Interviewer: The target is a prepilin-type N-terminal cleavage/methylation domain-containing protein from Nostoc.

Target sequence: MSCKAFQALGTSTASSFNQAQQSYYLNHERFSTSLSELQTNIEPKMGKYNFFVKTINSPKKHEITYFYAVSSLSGLKSYVSAVAVIPDVNSKNNDILTITITCETNSPSQNKPTDPQIKNTDLSCGKEQFEIKH

Starting antibody Fv: VH: EVQLVQSGAEVKKPGESLKISCKGSGYTFEDDHIGWVRQMPGKGLEWMGDIDPEDSETYYSEKFKVQVTISADKSISTAYLQWSSLKASDTAMYYCARYNFSEDPLNFYWGQGTLVTVSS VL: DIVMTQTPLSLSVTPGQPASISCRSSQSLGSEMNIGDLHWYLQKPGQSPQLLIYEALWRAEGVPDRFSGSGSGTDFTLKISRVEAEDVGVYYCMQTKNSPYTFGQGTKVEIK

Co-folded model of the target and the binder:
């Protein structure tokens, strides 16, 4: 399997996690802290990636959930994605929206990628990363 | 550069009051918790409690809950640890630390420590 | 409260030899996939503690690659592949899963 094929597994898994968390938030008004609640088939290790999750549901901070696809090979890039809650700027009732980002490391890396940053209502990738579009 | 600067060493007698300080600079003070950690002579580290300077909400380890008061003044970027009546067993090094559980990497950023000596 | 138990409490290591420190928690700090709420600090003589490993696995910036962390759940390990003179001090594991945050007893590492 080529490097591109392994990397595609990493990005597709991140996308599936993001979509599951967005759906979960619509139904529960929180992000899930467990994969079983998301009803996904994501395994801790798949292809050439180790997968990790982190969720922050604090009312004093941005509500945000992260997914990490960390390469187990020196020649593969790693990925981090986030789903965050922001205010709906079109709403007078303080309604909310969820937004997502998926980030790829500029170079192959076996380290956990730096978390995406949320500033005001925008997500951006961490250092030495770029946003990928689906 | 982010810094936490603690007040100087103290020599006190049992029964005296004391308030030590921890001043933050190089970051938005209200964004991070300020915690206090005790290290008795020759012993390990013990988390005592922390404060969110944004709203002054405090959390204490049960061991320390009635023994000390944690406070902050965000207008001067300073957190405090205070005793109303010191005991000889309060002799220790006291560190403040700032941390934010939303940061990556999560890290306690420590002050230099304040040595408190309580003896008759 | 989550009790953190370190073993051994003291190590005397020949320079260049490996060292291994174990940390066990009384409650799970996260599954294999969850980011672990377990961190390793080194307190060198006369200094404040400094972060070595965060979230069980990841080296902090500037930490040499001879340091590595592993584990999940209740069992965690810090390894030093080749101990150097600058590695002397007391190593602490700390959990941040639940308040009150708690440290292991510390492991004093010395060169013999």
């Amino acid at each position: 399997m080529s490097c591109k094929a392994f990397q595609a597994l990493g990005t597709s898994t991140a996308s599936s996690f993001n979509q599951a968390q967005q759906s979960y938030y619509l139904n529960h008004e929180r992000f899930s802290t467990s994969l079983s609640e998301l009803q996904t088939n994501i395994e801790p290790k798949m292809g050439k990636y180790n997968f990790f999750v982190k969720t922050i549901n604090s009312p004093k901070k941005h509500e945000i959930t992260y997914f990490y696809a960390v390469s187990s090979l020196s020649g593969l890039k790693s990925y981090v994605s986030a789903v965050a809650v922001i205010p709906d700027v079109n709403s007078k009732n303080n309604d909310i929206l969820t937004i997502t980002i998926t980030c790829e490391t500029n170079s192959p890396s076996q380290n956990k990628p730096t978390d995406p940053q949320i500033k005001n209502t925008d997500l951006s990738c961490g250092k030495e990363q770029f946003e990928i579009k689906h | 550069e982010v810094q936490l600067v603690q007040s100087g060493a103290e020599v006190k007698k049992p029964g005296e009051s004391l308030k030590i300080s921890c001043k933050g600079s190089g970051y938005t003070f209200e964004d991070d918790h300020i915690g206090w950690v005790r290290q008795m002579p020759g012993k390990g580290l013990e988390w005592m409690g922390d404060i969110d300077p944004e709203d002054s909400e405090t959390y204490y380890s049960e061991k320390f809950k009635v023994q000390v008061t944690i406070s902050a003044d965000k207008s001067i970027s300073t957190a405090y640890l205070q005793w109303s009546s010191l005991k000889a067993s309060d002799t220790a090094m006291y560190y403040c630390a700032r941390y934010n559980f939303s940061e990556d990497p999560l890290n306690f950023y420590w002050g230099q420590g304040t040595l408190v000596t309580v003896s008759s | 409260d989550i009790v953190m138990t370190q073993t051994p409490l003291s190590l005397s290591v020949t320079p260049g030899q490996p060292a291994s420190i174990s940390c066990r928690s009384s409650q799970s700090l996260g599954s294999e996939m969850n980011i672990g709420d377990l961190h390793w600090y080194l307190q060198k003589p006369g200094q404040s503690p400094q972060l070595l490993i965060y979230e069980a696995l990841w080296r902090a910036e500037g930490v040499p690659d001879r340091f590595s962390g592993s584990g999940s759940g209740t069992d965690f390990t810090l390894k030093i592949s080749r101990v150097e003179a600058e590695d002397v001090g007391v190593y602490y594991c700390m959990q941040t899963k639940n308040s009150p945050y708690t440290f292991g007893q510390g492991t004093k590492v010395e060169i013999k």

Designer: All structures and changes in binding discussed here are computed, and none is confirmed by measurement.

Interviewer: Numbering each chain sequentially, with HC and LC marking the antibody's heavy and light chains, what do HC D55E and HC D104L do?

Designer: HC D55 only grazes target K60. HC D104 forms a salt bridge with target K112 and rests against target D115, hydrogen bonding to its backbone despite their like charges. Predicted binding is reduced. Neither new residue holds a steady contact, and leucine's inability to replace those polar bonds is a plausible cause.

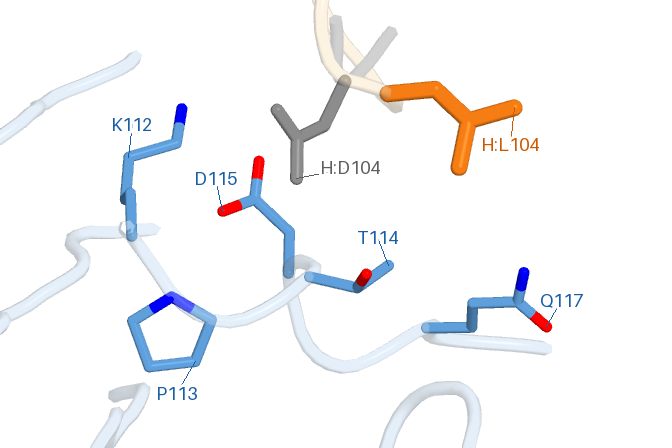
HC D104L beside target K112, T114 and D115, with the old side chain gray, the new one orange and target residues blue. Throughout, dashed lines are the polar contacts of just the one model drawn; a bond that most other predictions lack is treated as absent in the text.

Interviewer: What if HC D55E comes with LC N34R instead?

Designer: LC N34 brushes target T33 and V53. This design is far less likely to bind than the start, by the model. No reliable bound arrangement emerges, so contacts cannot explain why. Arginine's charge may be unwelcome here, but that swap is not isolated.

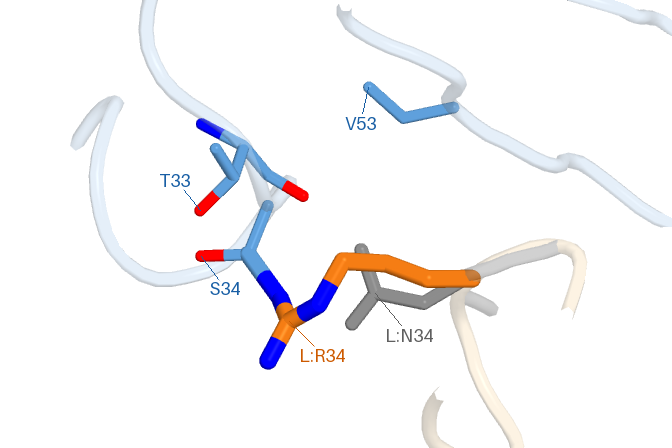
LC N34R with target T33, S34 and V53.

Interviewer: And LC Y54E alone?

Designer: This framework tyrosine lightly touches target K112. The modelled interface deteriorates. Glutamate finds no steady partner, HC D104 loses its hold on target D115, and LC I35 comes away from target K54. The ring may therefore help position neighbouring contacts.

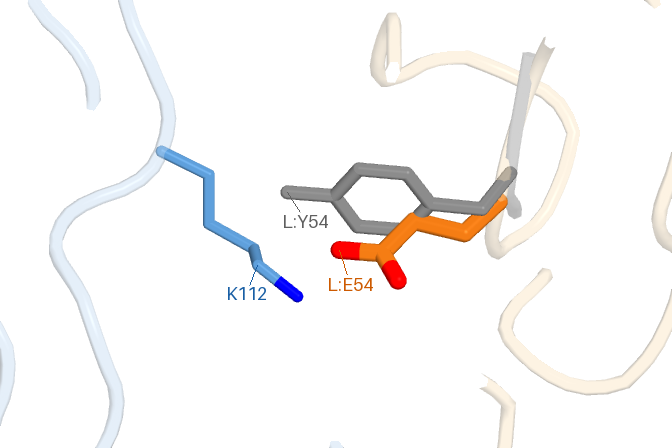
LC Y54E with target K112.

Interviewer: How about LC E55D with LC W58D?

Designer: LC E55 makes salt bridges to target K54 and K112, while LC W58 lies against target F52, V70 and K112. The pair is expected to hurt badly, and the antibody has no dependable placement. Aspartate probably cannot replace tryptophan's broad nonpolar face, and the shorter acid at LC 55 may miss the lysines.

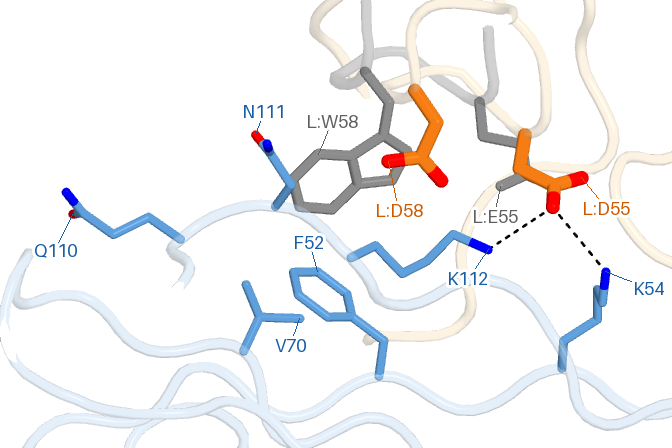
LC W58D and LC E55D with target F52, K54, V70 and K112.

Interviewer: What happens with HC N100D, HC D104P and LC L57M?

Designer: HC N100 skims target K61, HC D104 holds target K112 and D115, and LC L57 sits on target F52. Predicted binding falls below that of the start. Methionine keeps the F52 contact, but the new aspartate has no steady partner and proline only grazes K112. Losing the polar bonds without compensation may be the cost.

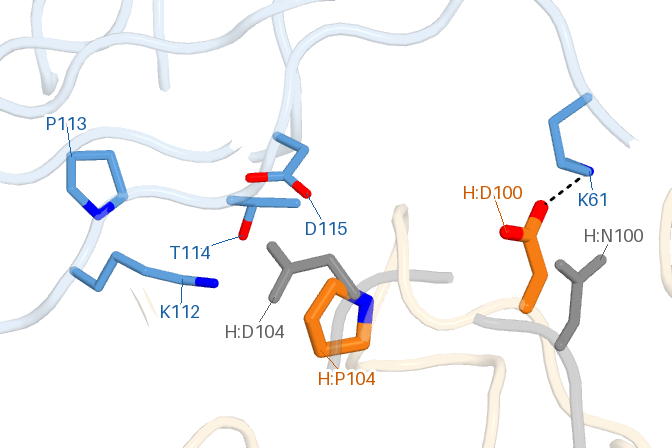
HC D104P and HC N100D with target K61, K112 and D115.

Interviewer: And HC D104E together with LC I35Y?

Designer: HC D104 has those same partners. LC I35 nestles among target F52, K54 and Y68, with a backbone-to-backbone hydrogen bond to target V53. The modelled interface deteriorates sharply, leaving no trustworthy arrangement to inspect. Tyrosine may be too bulky for that niche, though the longer acid could contribute.

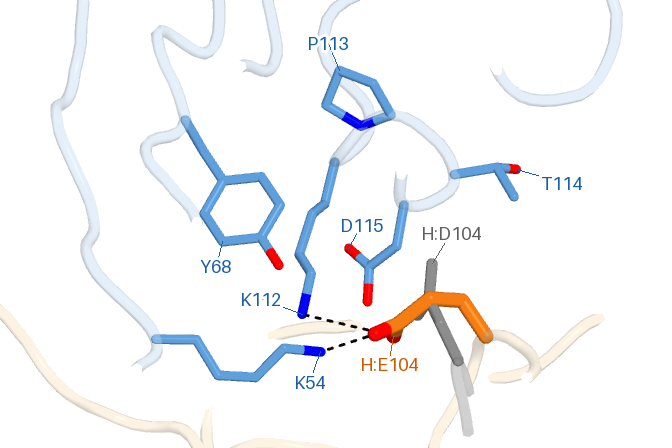
HC D104E with target K54, Y68, K112 and D115.

Interviewer: What about HC D52E, HC N100D and LC I35L?

Designer: HC D52 pairs with target K60, HC N100 skims target K61, and LC I35 fills the niche just described. Predicted binding is essentially unchanged, so the start remains the running best. The K60 salt bridge from HC 52 disappears, while HC D100 gains one to K61. Leucine keeps the packing but loses the backbone bond. Gains and losses may cancel.

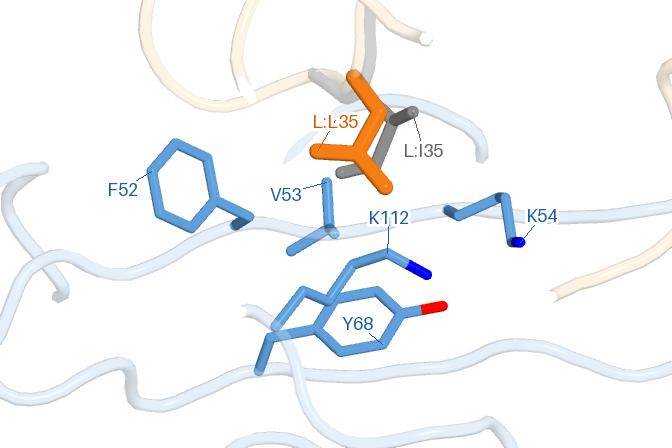
LC I35L with target F52, V53, K54 and Y68.

Interviewer: How do HC S102Y, HC D104P and LC N34Q fare?

Designer: HC S102 just reaches target I56 and K61, HC D104 holds target K112 and D115, and LC N34 brushes target T33 and V53. The modelled interface improves, making this the running best. Tyrosine lies against target I56, S58 and K61, and glutamine hydrogen bonds to the T33 backbone, while proline has no steady contact. The longer side chains plausibly outweigh the lost aspartate, but no single swap can take the credit.

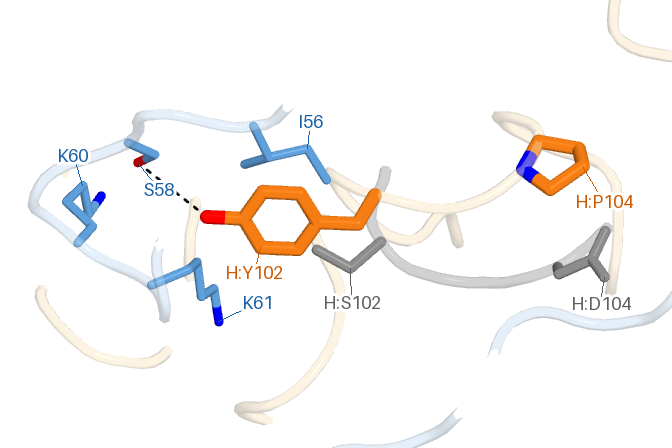
HC D104P and HC S102Y with target I56, S58, K60 and K61, the old binder overlaid on the new pose.

Interviewer: With those three carried forward, what does HC P105G do?

Designer: HC P105 has no stable contact with the target. The swap is expected to help, and it joins the running best. Glycine has no steady contact either, but HC D52 gains a salt bridge to target K61, HC E57 settles against target K60, and HC F101 meets target I56. A more flexible backbone may let CDR-H3 and its neighbours seat better.

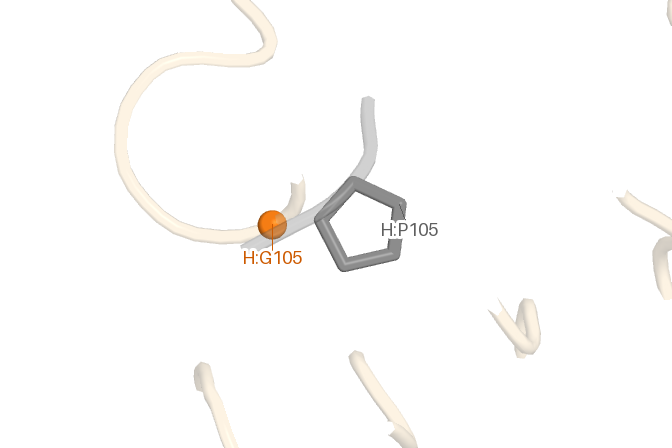
HC P105G, with no target residue near enough to draw.

Interviewer: And HC E54D?

Designer: HC E54 lacks a steady target partner. Predicted binding stays about level, and the swap is not kept. Aspartate finds no partner either, which probably explains the indifference.

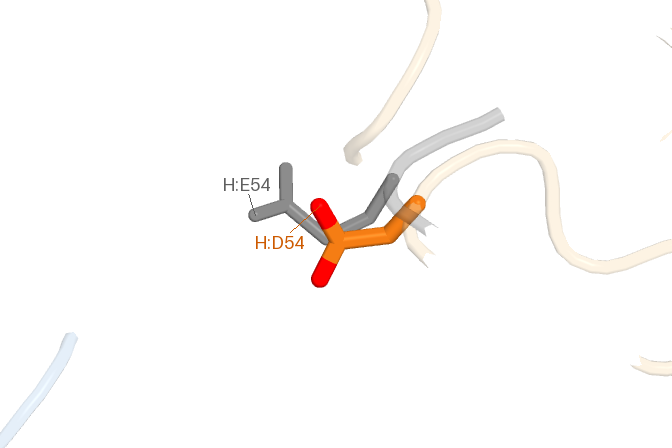
HC E54D, with no target residue near enough to draw.

Interviewer: What follows from HC E57D, HC F101Q and LC W58Y?

Designer: HC E57 leans on target K60 and forms a salt bridge with it. HC F101 covers target I56, S58 and K61, and LC W58 covers target F52, V70, N111 and K112. By the model, this design is much less likely to bind than the running best. It has no reliable placement, so I can only infer that shrinking these contact residues together sacrifices too much reach and packing.

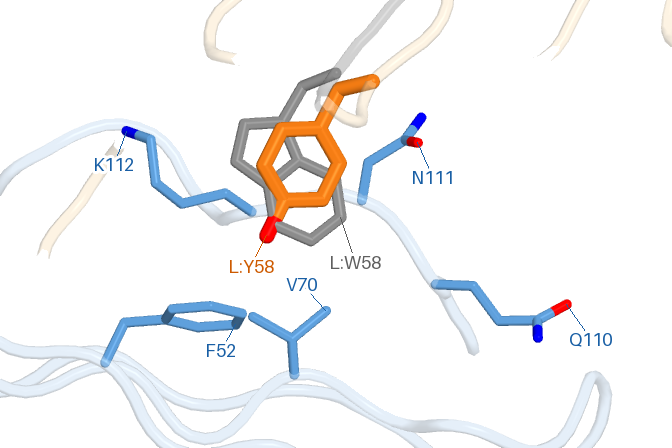
LC W58Y with target F52, V70, N111 and K112.

Interviewer: How about HC D31E with LC I35M?

Designer: HC D31 grazes target K119. LC I35 now touches target K112 as well as F52, K54 and Y68, and still bonds to the V53 backbone. The pair is expected to hurt. Glutamate makes no steady contact, while methionine keeps all of isoleucine's, so the contacts do not clearly explain the decline.

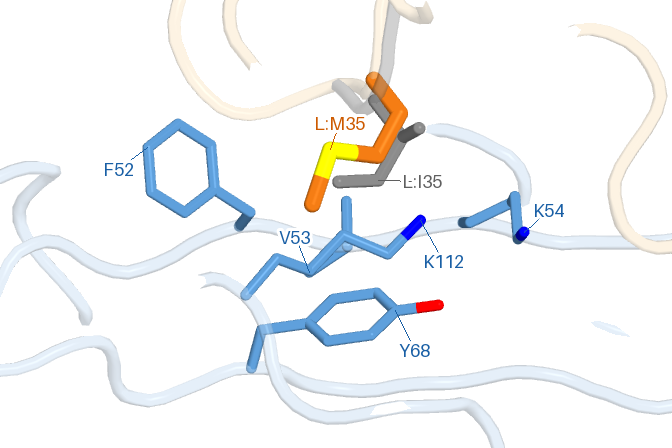
LC I35M with target F52, V53, K54, Y68 and K112.

Interviewer: And LC G36Q with LC D37M?

Designer: Neither original residue engages the target steadily. Predicted binding is improved, and both swaps enter the running best. Methionine lies against target K54, while glutamine has no steady partner. Elsewhere, HC H33 gains a hydrogen bond to target K61, and LC E55 loses its salt bridge to K54. Lysine's hydrocarbon stem may suit methionine, although the two swaps cannot be separated.

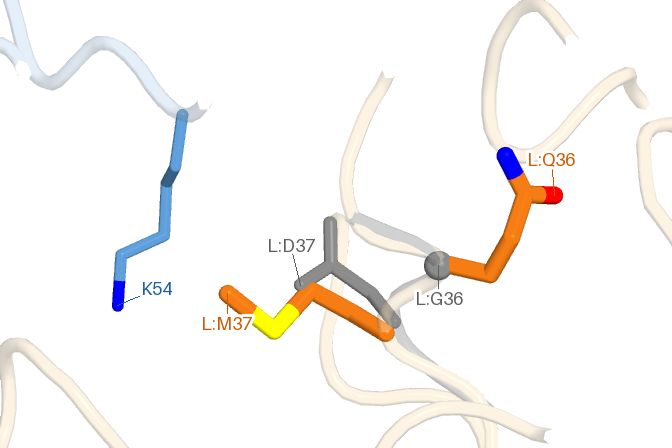
LC D37M and LC G36Q with target K54.

Interviewer: What does HC F101Y do on that background?

Designer: Here HC F101 rests only on target K61. The design is about as likely to bind as before, by the model, so phenylalanine stays. Tyrosine keeps K61, adds packing against target I56 and S58, and hydrogen bonds to S58. The cost of taking its hydroxyl out of water may offset those gains.

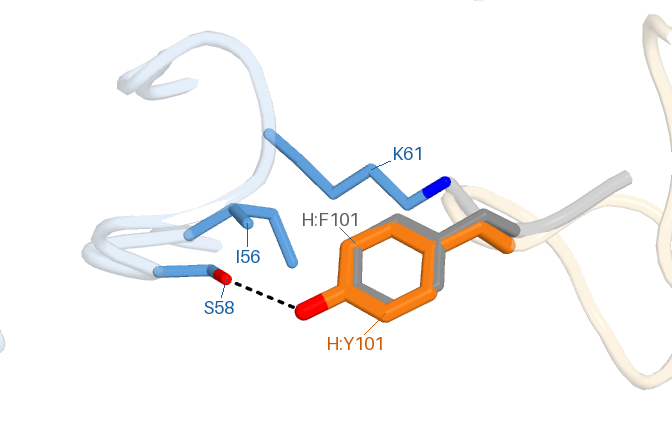
HC F101Y with target I56, S58 and K61.

Interviewer: And HC F101E, HC E103R and LC M33K?

Designer: HC F101 touches target K61, and HC E103 now holds target K112 and D115 as HC D104 does in the start. LC M33 sits among target L35, P44 and F51, with a backbone bond to target V53. Predicted binding is greatly reduced.

Glutamate only grazes target K54 and I56, and arginine barely reaches D115. Lysine keeps P44 and the backbone bond but loses the other packing. HC H33 loses its hydrogen bond, although salt bridges form from HC E54 to K61 and from LC E55 to K54. Charging two nonpolar positions and reversing a charge beside K112 could all contribute.

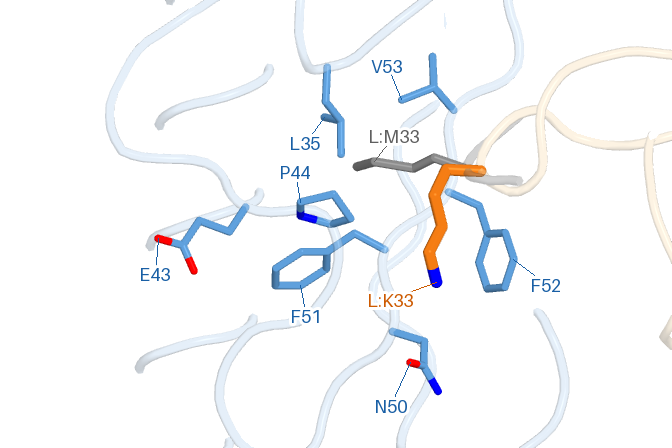
LC M33K with target L35, P44, F51 and V53.

Interviewer: Which design is best overall?

Designer: The one carrying HC S102Y, D104P and P105G with LC N34Q, G36Q and D37M. Its predicted binding is greatly improved over the start, and its interface is modelled with confidence.

Its sequence: VH: EVQLVQSGAEVKKPGESLKISCKGSGYTFEDDHIGWVRQMPGKGLEWMGDIDPEDSETYYSEKFKVQVTISADKSISTAYLQWSSLKASDTAMYYCARYNFYEPGLNFYWGQGTLVTVSS VL: DIVMTQTPLSLSVTPGQPASISCRSSQSLGSEMQIQMLHWYLQKPGQSPQLLIYEALWRAEGVPDRFSGSGSGTDFTLKISRVEAEDVGVYYCMQTKNSPYTFGQGTKVEIK

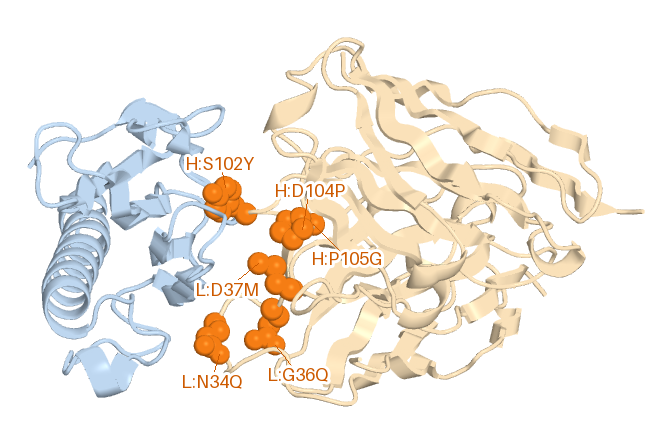
The whole final complex, with the target pale blue, the binder pale orange and side chains that differ from the start as orange spheres.

Interviewer: So what does this target want from a binder?

Designer: The predictions favor nonpolar packing around target F51, F52 and Y68, supplied by LC M33, I35, L57 and W58, with backbone bonds from LC M33 and I35 to target V53. Alongside, LC Q34 offers an amide to the target T33 backbone, and LC M37 covers target K54. They also favor aromatic rings at HC 101 and 102 near target K61, with HC Y102 reaching target I56, I64 and I118, and a flexible glycine at HC 105.

Acids meet the target's lysines: HC D31 with K119, HC D52 with K61, HC E57 with K60, and both HC E103 and LC E55 with K112. Yet a nearby lysine does not guarantee that an acid helps, as LC Y54E shows. Though the evidence comes from combined swaps, the predictions also argue against charges at LC 33, LC 34 or HC 101, a positive residue at HC 103, a bulky ring at LC 35, and shrinking LC W58.